Designing a minibinder against Vibrio NifQ

The starting design is a 67-residue minibinder whose two helices lie across a helical face and a cysteine-rich loop of the Vibrio nitrogen fixation protein NifQ. All structures and binding effects here are predictions and may be mistaken.

Target sequence: MGRRDELLRFWQHIVTAYCADQTTLPPFLGLSQGDCATLMDQLDNIGGSLHRHRCSMQILPLSTEKQAVFYDLLRLRADETEQISQLLAKHVNTDSFYSCFAVRVISCACMGSSHLWSDLGLPERPVLGEMIRHYFPALHQKNVHNMRWKRFFYKQLCEAGGDYVCRAPSCAECSSYSECYSVTD

Starting binder: SKEEHIEFLKEMYDINLKYKNSFVKKLEKIADKKDKKKAKKYLKSMIEIYSALLKVLKKRLEKVENQ

Predicted complex (target, then binder):
């Protein structure tokens, strides 16, 4: 998959939803201002109609108060976000320019309160599956039971520690993969 | 609107309260287990974090209600 395909299949959806205030991603998608500007410029260069709306890279206006709340909550959850980032970085495909963006943006989206594909602004779960397969192929292969992606990432953190407890905030009781799996993420 | 903002903050409070309570229940289930030291430390840390989240949300809700 080339850069144009990655932009059209994944990043155009994410940026469009972010600019339309449809997600709770932090300012600049959780990227540095420079990295976000690079992504926006590359989307403009491929000529998609929705990228013509220049997204504000400012801290949020009044119509985006939800993003401001999630930004505050994300800051308090920085250690949790970093653990997810480290998990993703260990499995990242280094052949793509956007791999580091995927690590950071997905980690921030994991702190949202909805399904991961929805918190990213992707149109459906299969697109998220393709994105994870592309950027984190070894990690994608490990999800043999098609577990909800947020829950799966937290389970990987637990197993790496050898002292299992389900770290996912949305799951009160998971002692094994068979007890935690779901097809609805 | 002010009413929509209050409803949103209340929903966020309820969600994060459920998250805090989830960690509390997990900690209670392993409280007397000697071989779960890292898990207990993690759960205690998460309970503290989510307690702070709830304080932030309550403060924001009070601010909006007093406008």
């Amino acid at each position: 998959m080339g850069r144009r395909d990655e932009l059209l299949r994944f990043w155009q959806h994410i940026v469009t939803a972010y600019c339309a205030d449809q997600t709770t991603l932090p300012p600049f998608l959780g990227l540095s201002q420079g990295d976000c500007a690079t992504l926006m410029d590359q989307l403009d260069n491929i000529g998609g109609s929705l990228h013509r709306h220049r997204c504000s890279m400012q801290i949020l206006p009044l119509s985006t108060e939800k993003q401001a709340v999630f930004y505050d909550l994300l800051r308090l959850r920085a250690d949790e976000t970093e653990q997810i980032s480290q998990l993703l970085a260990k499995h990242v495909n280094t052949d793509s320019f956007y791999s580091c963006f995927a690590v950071r943006v997905i980690s921030c989206a994991c702190m949202g309160s909805s399904h991961l594909w929805s918190d990213l602004g992707l149109p459906e779960r299969p697109v998220l599956g393709e994105m994870i397969r592309h950027y984190f192929p070894a990690l994608h292969q490990k999800n043999v039971h098609n577990m909800r992606w947020k829950r799966f990432f937290y389970k990987q953190l637990c197993e790496a520690g050898g002292d299992y407890v389900c770290r996912a905030p949305s799951c009160a009781e998971c002692s094994s993969y068979s007890e935690c799996y779901s097809v609805t993420d | 609107s002010k009413e929509e903002h209050i409803e949103f903050l209340k929903e966020m409070y309820d969600i994060n309260l459920k998250y805090k309570n989830s960690f509390v229940k997990k900690l209670e289930k392993i409280a007397d287990k000697k071989d779960k030291k890292k898990a207990k430390k993690y759960l205690k840390s998460m309970i503290e974090i989510y307690s702070a989240l709830l304080k932030v949300l309550k403060k924001r809700l009070e601010k909006v209600e007093n406008q």

On the helical face, binder Phe8 covers target Lys66, Val69 and Phe70, while binder Leu53 and Leu57 meet at target Leu73. Nearby, binder Arg60 forms a salt bridge with target Asp72. At the loop, binder Tyr19 and Phe23 rest against target Pro169, and binder Ser22 and Lys26 hydrogen bond to the backbone. Each variant mutates the binder and is compared with the reference, the best design up to that point.

Ser22Asn, Lys36Arg and Leu43Tyr together are computed to be favorable, and this variant becomes the reference. Asn22 keeps the hydrogen bond to the backbone of target Pro169, though the one to Cys171 becomes a simple contact. Arg36 reaches the backbone of target Tyr164. Tyr43 retains the leucine's contact with target Val165 and adds a hydrogen bond to the Cys166 backbone, as binder Lys26 loses its own. Exposed loop backbone plausibly suits these polar groups, but no single mutation can be credited.

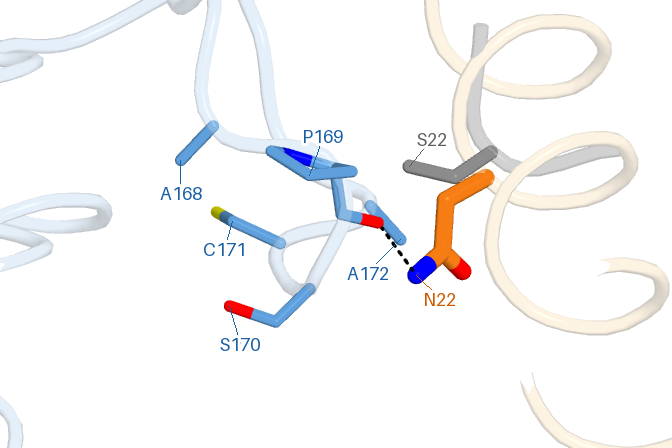
Ser22Asn near target Pro169, Cys171 and Ala172, with the old side chain in gray, the new one in orange and target residues in blue. Each close-up shows one of several predicted models, with close polar atoms joined by dashes; the text follows the consensus of the predictions, so the two can differ.

The combination of Phe8Ser, Asn22His and Leu57Phe is computed to be strongly unfavorable. It has no reliable placement on NifQ, so its contacts are unknown. Serine would give up the ring covering target Lys66 and Val69, while the other mutations add bulk beside target Pro169 and Leu73.

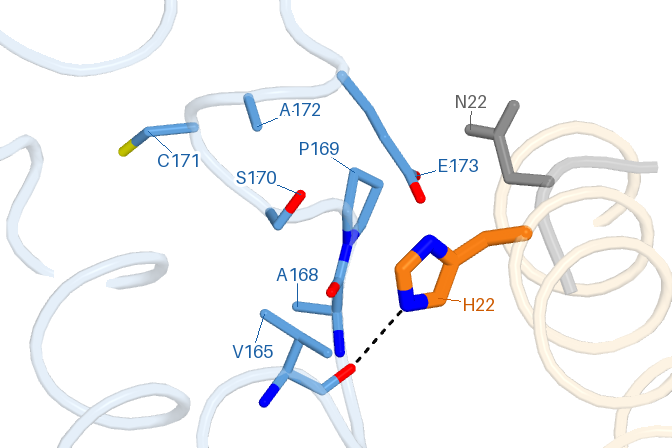
Asn22His beside target Pro169, Cys171 and Ala172.

On its own, His5Gln is computed to be unfavorable. Glutamine touches target Glu65 as histidine does. Elsewhere, binder Arg60 leaves target Val69 and gains a salt bridge with Glu65, and binder Leu53 loses target Arg77. These shifts offer no clear explanation.

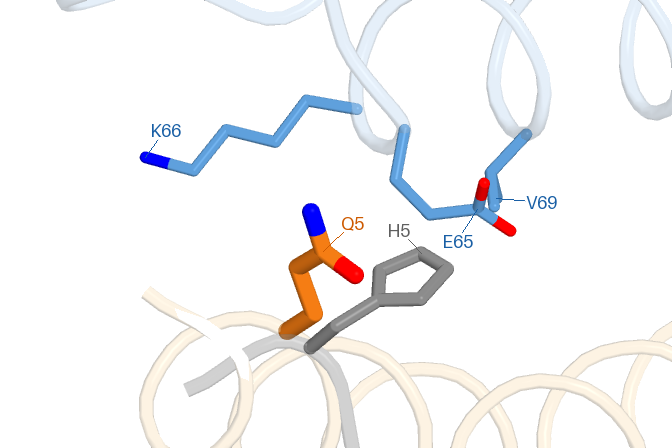
His5Gln with target Glu65, Lys66 and Val69.

A variant with Tyr42Lys, Tyr43Asn and Ala52Asp is computed to be highly unfavorable. Its position on the target is uncertain. It removes both rings from target Val165, puts a positive charge near target Arg167 and brings an acid close to the nonpolar target Leu76, any of which could be costly.

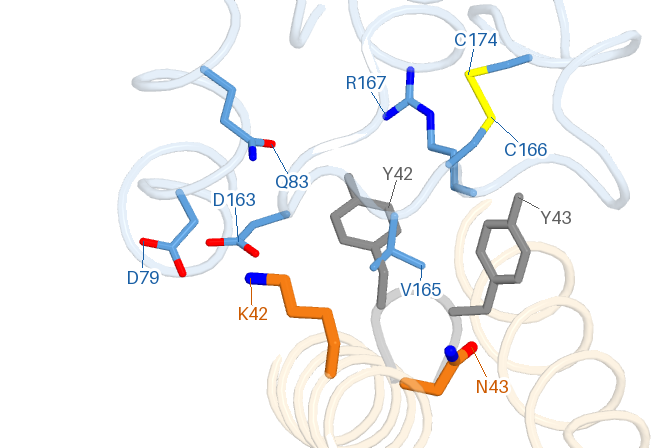
Tyr42Lys and Tyr43Asn near target Val165, Cys166 and Arg167.

Tyr42Ala with Leu53Phe and Leu57Ala is also computed to be very unfavorable, and yields no dependable complex. The alanines would strip away surface that meets target Val165, Arg167 and Leu73. Phenylalanine may also crowd the spot between target Leu73, Leu76 and Arg77.

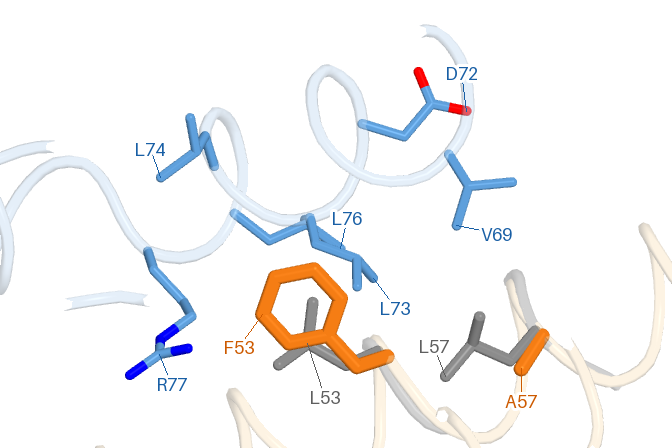
Leu53Phe and Leu57Ala near target Leu73, Leu76 and Arg77, with the variant overlaid on the earlier design's pose.

Combining His5Lys, Lys26Leu and Tyr42Asp is computed to be strongly unfavorable. The model cannot settle on a binding mode. Leucine has no way to make the lysine's hydrogen bonds to the backbone of target Ala168 and Cys171. That is a plausible cost, although the new charges near target Glu65 and Val165 may matter too.

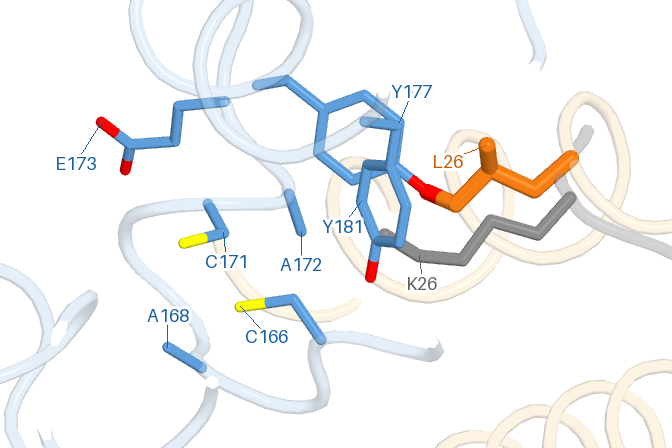
Lys26Leu beside target Cys166, Ala168 and Cys171.

Phe8Tyr, Asn22Tyr and Lys29Met are computed to be unfavorable by a wide margin, leaving the binder's placement in doubt. A large ring replaces the compact amide that bonds to target Pro169, and a hydroxyl is added near target Val69. Methionine removes a charge that only grazes the target around Glu173.

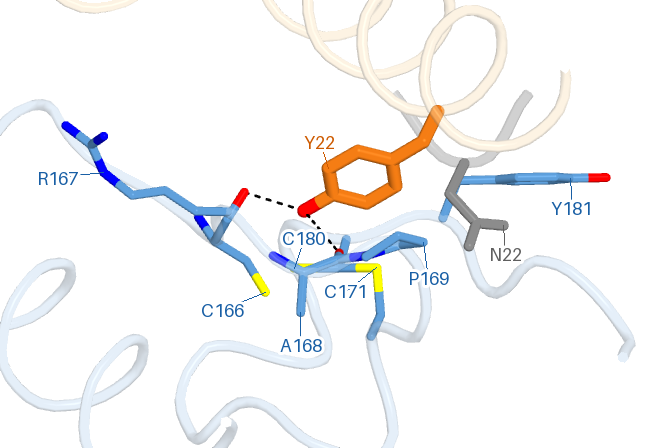
Asn22Tyr near target Ala168, Pro169 and Cys171.

The set Asn22Asp, Phe23Pro and Lys26Tyr is computed to be very unfavorable. No trustworthy pose emerges. Aspartate cannot donate a hydrogen bond to a backbone carbonyl, and tyrosine lacks the amine that binds the target loop. Proline removes the ring against target Arg167 and Pro169 and may distort the first helix.

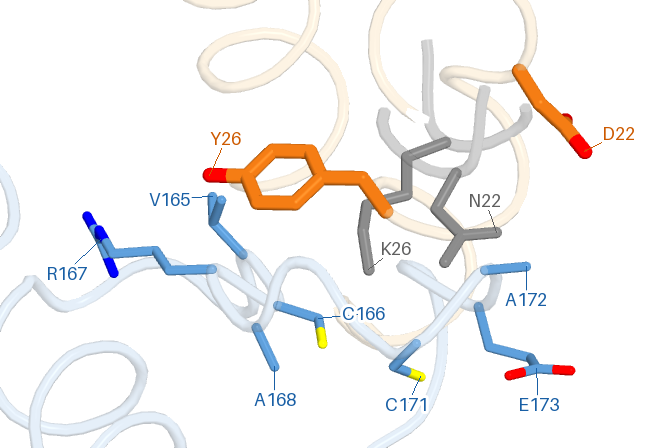
Lys26Tyr and Asn22Asp near target Ala168, Cys171 and Ala172, with the variant superimposed on the earlier design's pose.

Together, Tyr19His, Lys26Ser and Tyr43Trp are computed to be highly unfavorable, again without a credible docking. Histidine offers less surface to target Pro169 and Ser170, serine is probably too short to reach the backbone of target Ala168 and Cys171, and tryptophan lacks the hydroxyl that likely bonds to target Cys166.

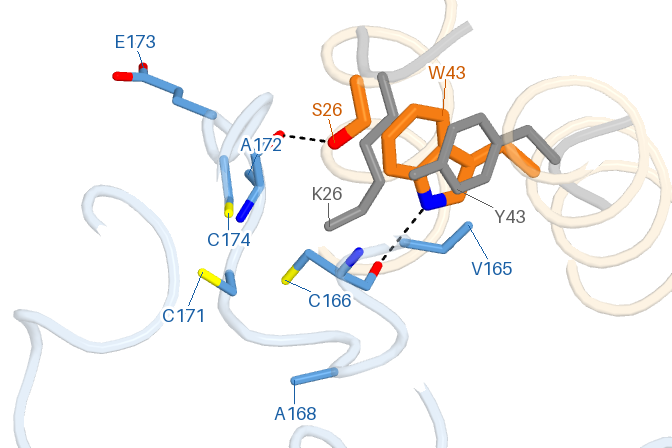
Lys26Ser and Tyr43Trp around target Val165, Cys166, Ala168 and Cys171.

The variant carrying Phe8Arg, Lys29Asp and Lys38Glu is computed to be strongly unfavorable. Its interface is unresolved, but all three mutations could create repulsion: arginine near target Lys66, and the acids near target Glu173 and Asp163.

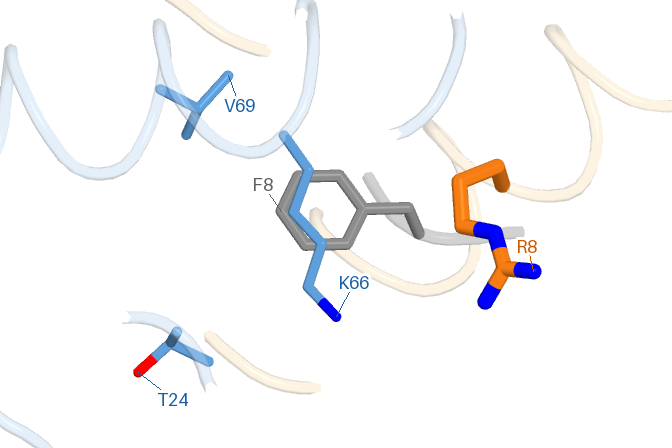
Phe8Arg with target Lys66 and Val69.

Phe8Val alone is computed to be unfavorable. Valine keeps target Lys66 and picks up Leu62, but loses Val69. Farther away, binder Ile15 leaves target Ser113 and binder Tyr50 loses its hydrogen bond and contact with target Arg77. The larger ring may therefore help seat the whole binder.

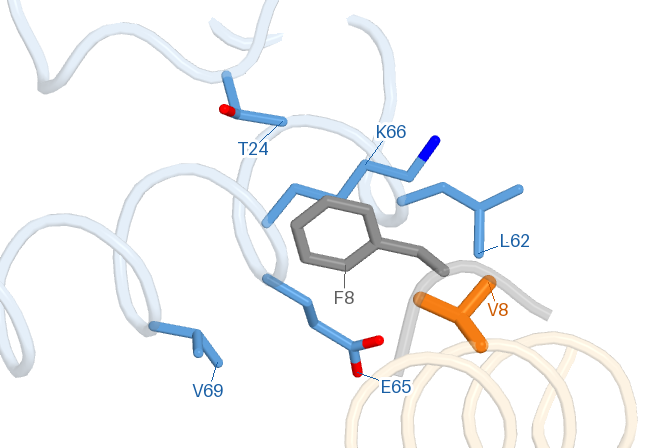
Phe8Val among target Leu62, Lys66 and Val69.

Tyr42Trp is computed to be roughly neutral, so the reference stays. Tryptophan trades target Val165 for Glu80 and Gln83, and keeps Arg167 while adding a hydrogen bond to its backbone. The additional contacts bring no evident gain.

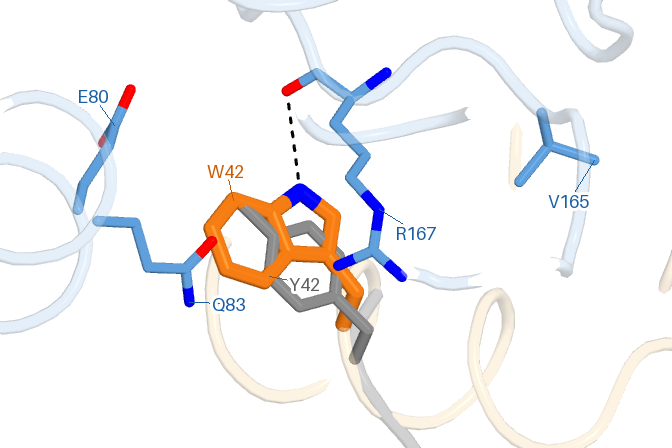
Tyr42Trp with target Glu80, Gln83, Val165 and Arg167.

Leu53Ile is computed to be strongly favorable and is carried forward. Both isomers touch target Leu73, Leu76 and Arg77, so the contacts do not account for the gain. Isoleucine branches closer to the backbone and may fit this mostly nonpolar patch more snugly.

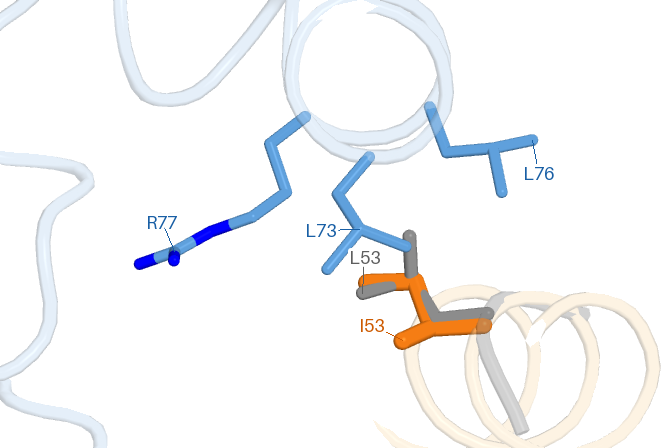
Leu53Ile against target Leu73, Leu76 and Arg77.

Against this new reference, Leu9His is computed to be unfavorable. Histidine still touches target Val69, and binder Lys26 gains a contact with target Cys174. A polar ring is probably a poorer partner for valine than leucine is.

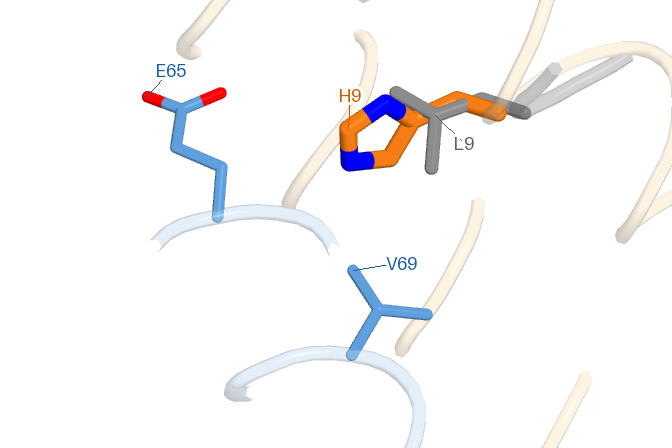
Leu9His near target Glu65 and Val69.

Ile15Met, Lys26Arg and Leu57Tyr are jointly computed to be very unfavorable. Met15 stays on target Ser113, and Arg26 bonds to the backbone of target Cys166 and Ala168, where lysine uses Ala168 and Cys171. Tyr57 shifts from target Leu73 to Val69, while binder Leu9 and Met12 lose target Val69 and Phe70. Disturbed packing on the helical face may contribute, but the cause is not isolated.

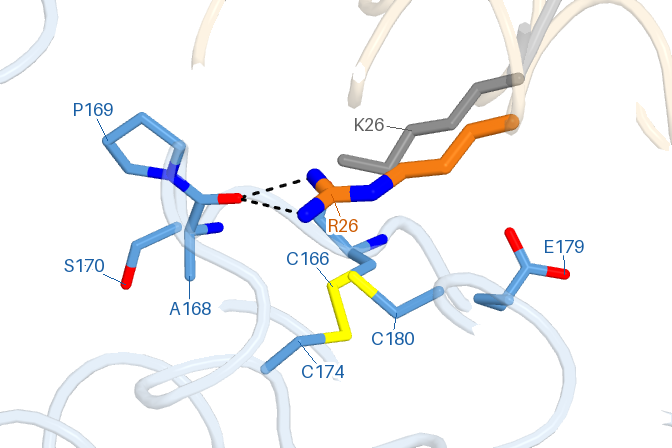
Lys26Arg near target Cys166, Ala168 and Cys174.

With Met46Arg, Ala52Asn and Leu57Met, the net effect is computed to be about neutral, and none is kept. Arg46 makes salt bridges with target Asp79 and Glu80, but Asn52 loses the alanine's contact with target Leu76. Met57 moves from target Leu73 to Val69, and binder Leu9 and Met12 again lose their partners. The new ion pairs may offset these nonpolar losses.

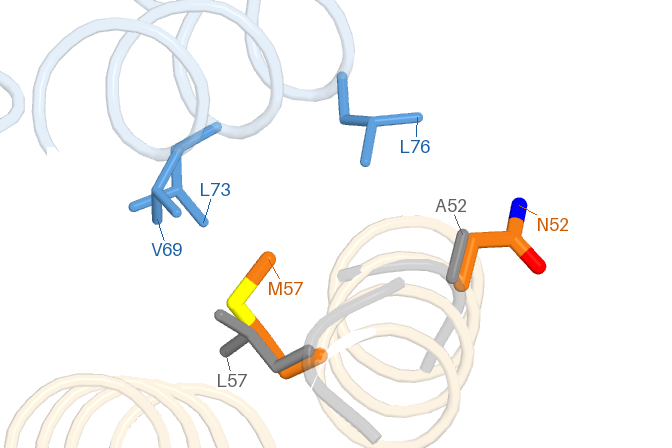
Leu57Met and Ala52Asn near target Val69, Leu73 and Leu76.

The single mutation Tyr42His is computed to be favorable and joins the reference. Histidine keeps the contacts with target Val165 and Arg167. Around it, the backbone of binder Lys38 gains a hydrogen bond to target Asp163, binder Lys29 reaches target Glu173, and binder Tyr43 shifts its packing from target Val165 to Cys166. The smaller ring may let the loop settle better.

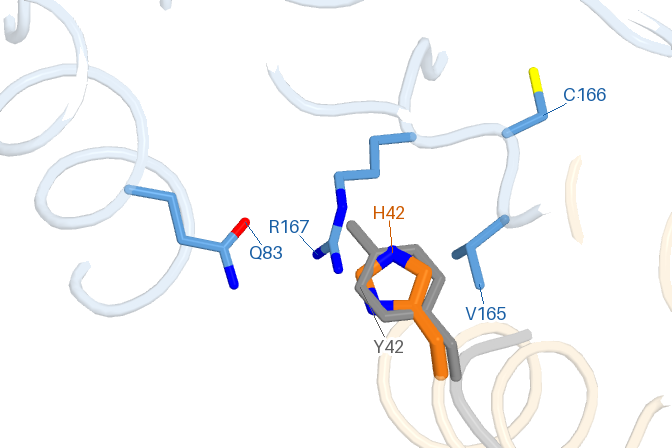
Tyr42His beside target Val165, Cys166 and Arg167.

Met12Gln, Lys26Arg and Tyr50Phe as a group are computed to be favorable, and all are kept. Gln12 only brushes target Phe70, which methionine lies against. Arg26 bonds to the backbone of target Cys166 as well as Ala168 and Cys171, and touches Cys174. Phe50 gives up hydrogen bonds to target Arg77 and Glu80, but stays against Arg77 and gains Pro169. Arginine's broad donor group may suit the loop, yet Lys26Arg also appears in a very unfavorable variant, so its own contribution is uncertain.

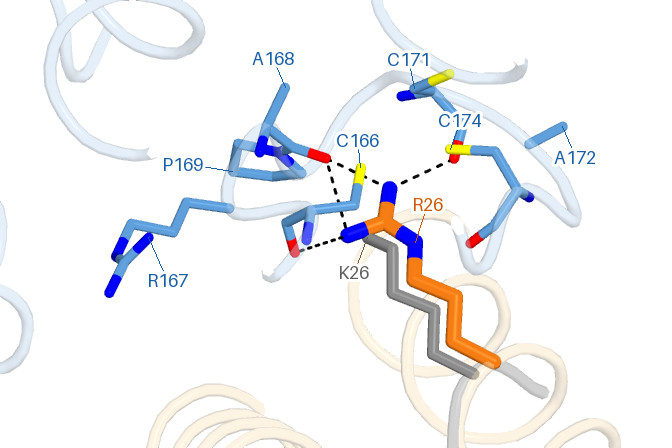
Lys26Arg with target Cys166, Ala168, Cys171 and Cys174.

This variant is the best overall, with a confidently modelled interface, and is computed to be far more favorable than the start. It carries Met12Gln, Ser22Asn, Lys26Arg, Lys36Arg, Tyr42His, Leu43Tyr, Tyr50Phe and Leu53Ile.

Final binder: SKEEHIEFLKEQYDINLKYKNNFVKRLEKIADKKDRKKAKKHYKSMIEIFSAILKVLKKRLEKVENQ

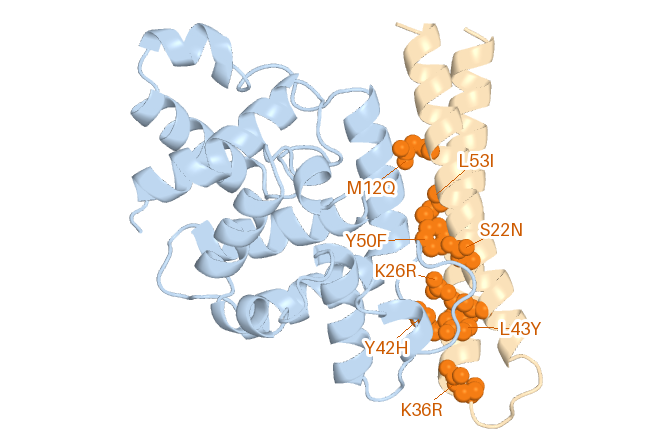
The final complex, with the target in pale blue, the binder in pale orange and side chains that differ from the start as orange spheres.

On NifQ's helical face, the predictions favor well-fitted nonpolar binder side chains: Phe8 and Leu9 over target Val69, and especially Ile53 against target Leu73, Leu76 and Arg77. The best design also retains Leu57, and Arg60 paired with target Asp72. At the cysteine-rich loop, they favor hydrogen bond donors that reach the backbone, as binder Asn22, Arg26 and Tyr43 do, although these are tested only in combinations. Binder rings at 19, 23 and 50 flank target Pro169, and histidine is preferred at 42 beside target Val165.

The predictions argue against valine at binder position 8, histidine at 9 and glutamine at 5. Less specifically, they disfavor combinations that put rings at 22 or 57, remove the ring at 42, or take the long, positively charged side chain from 26.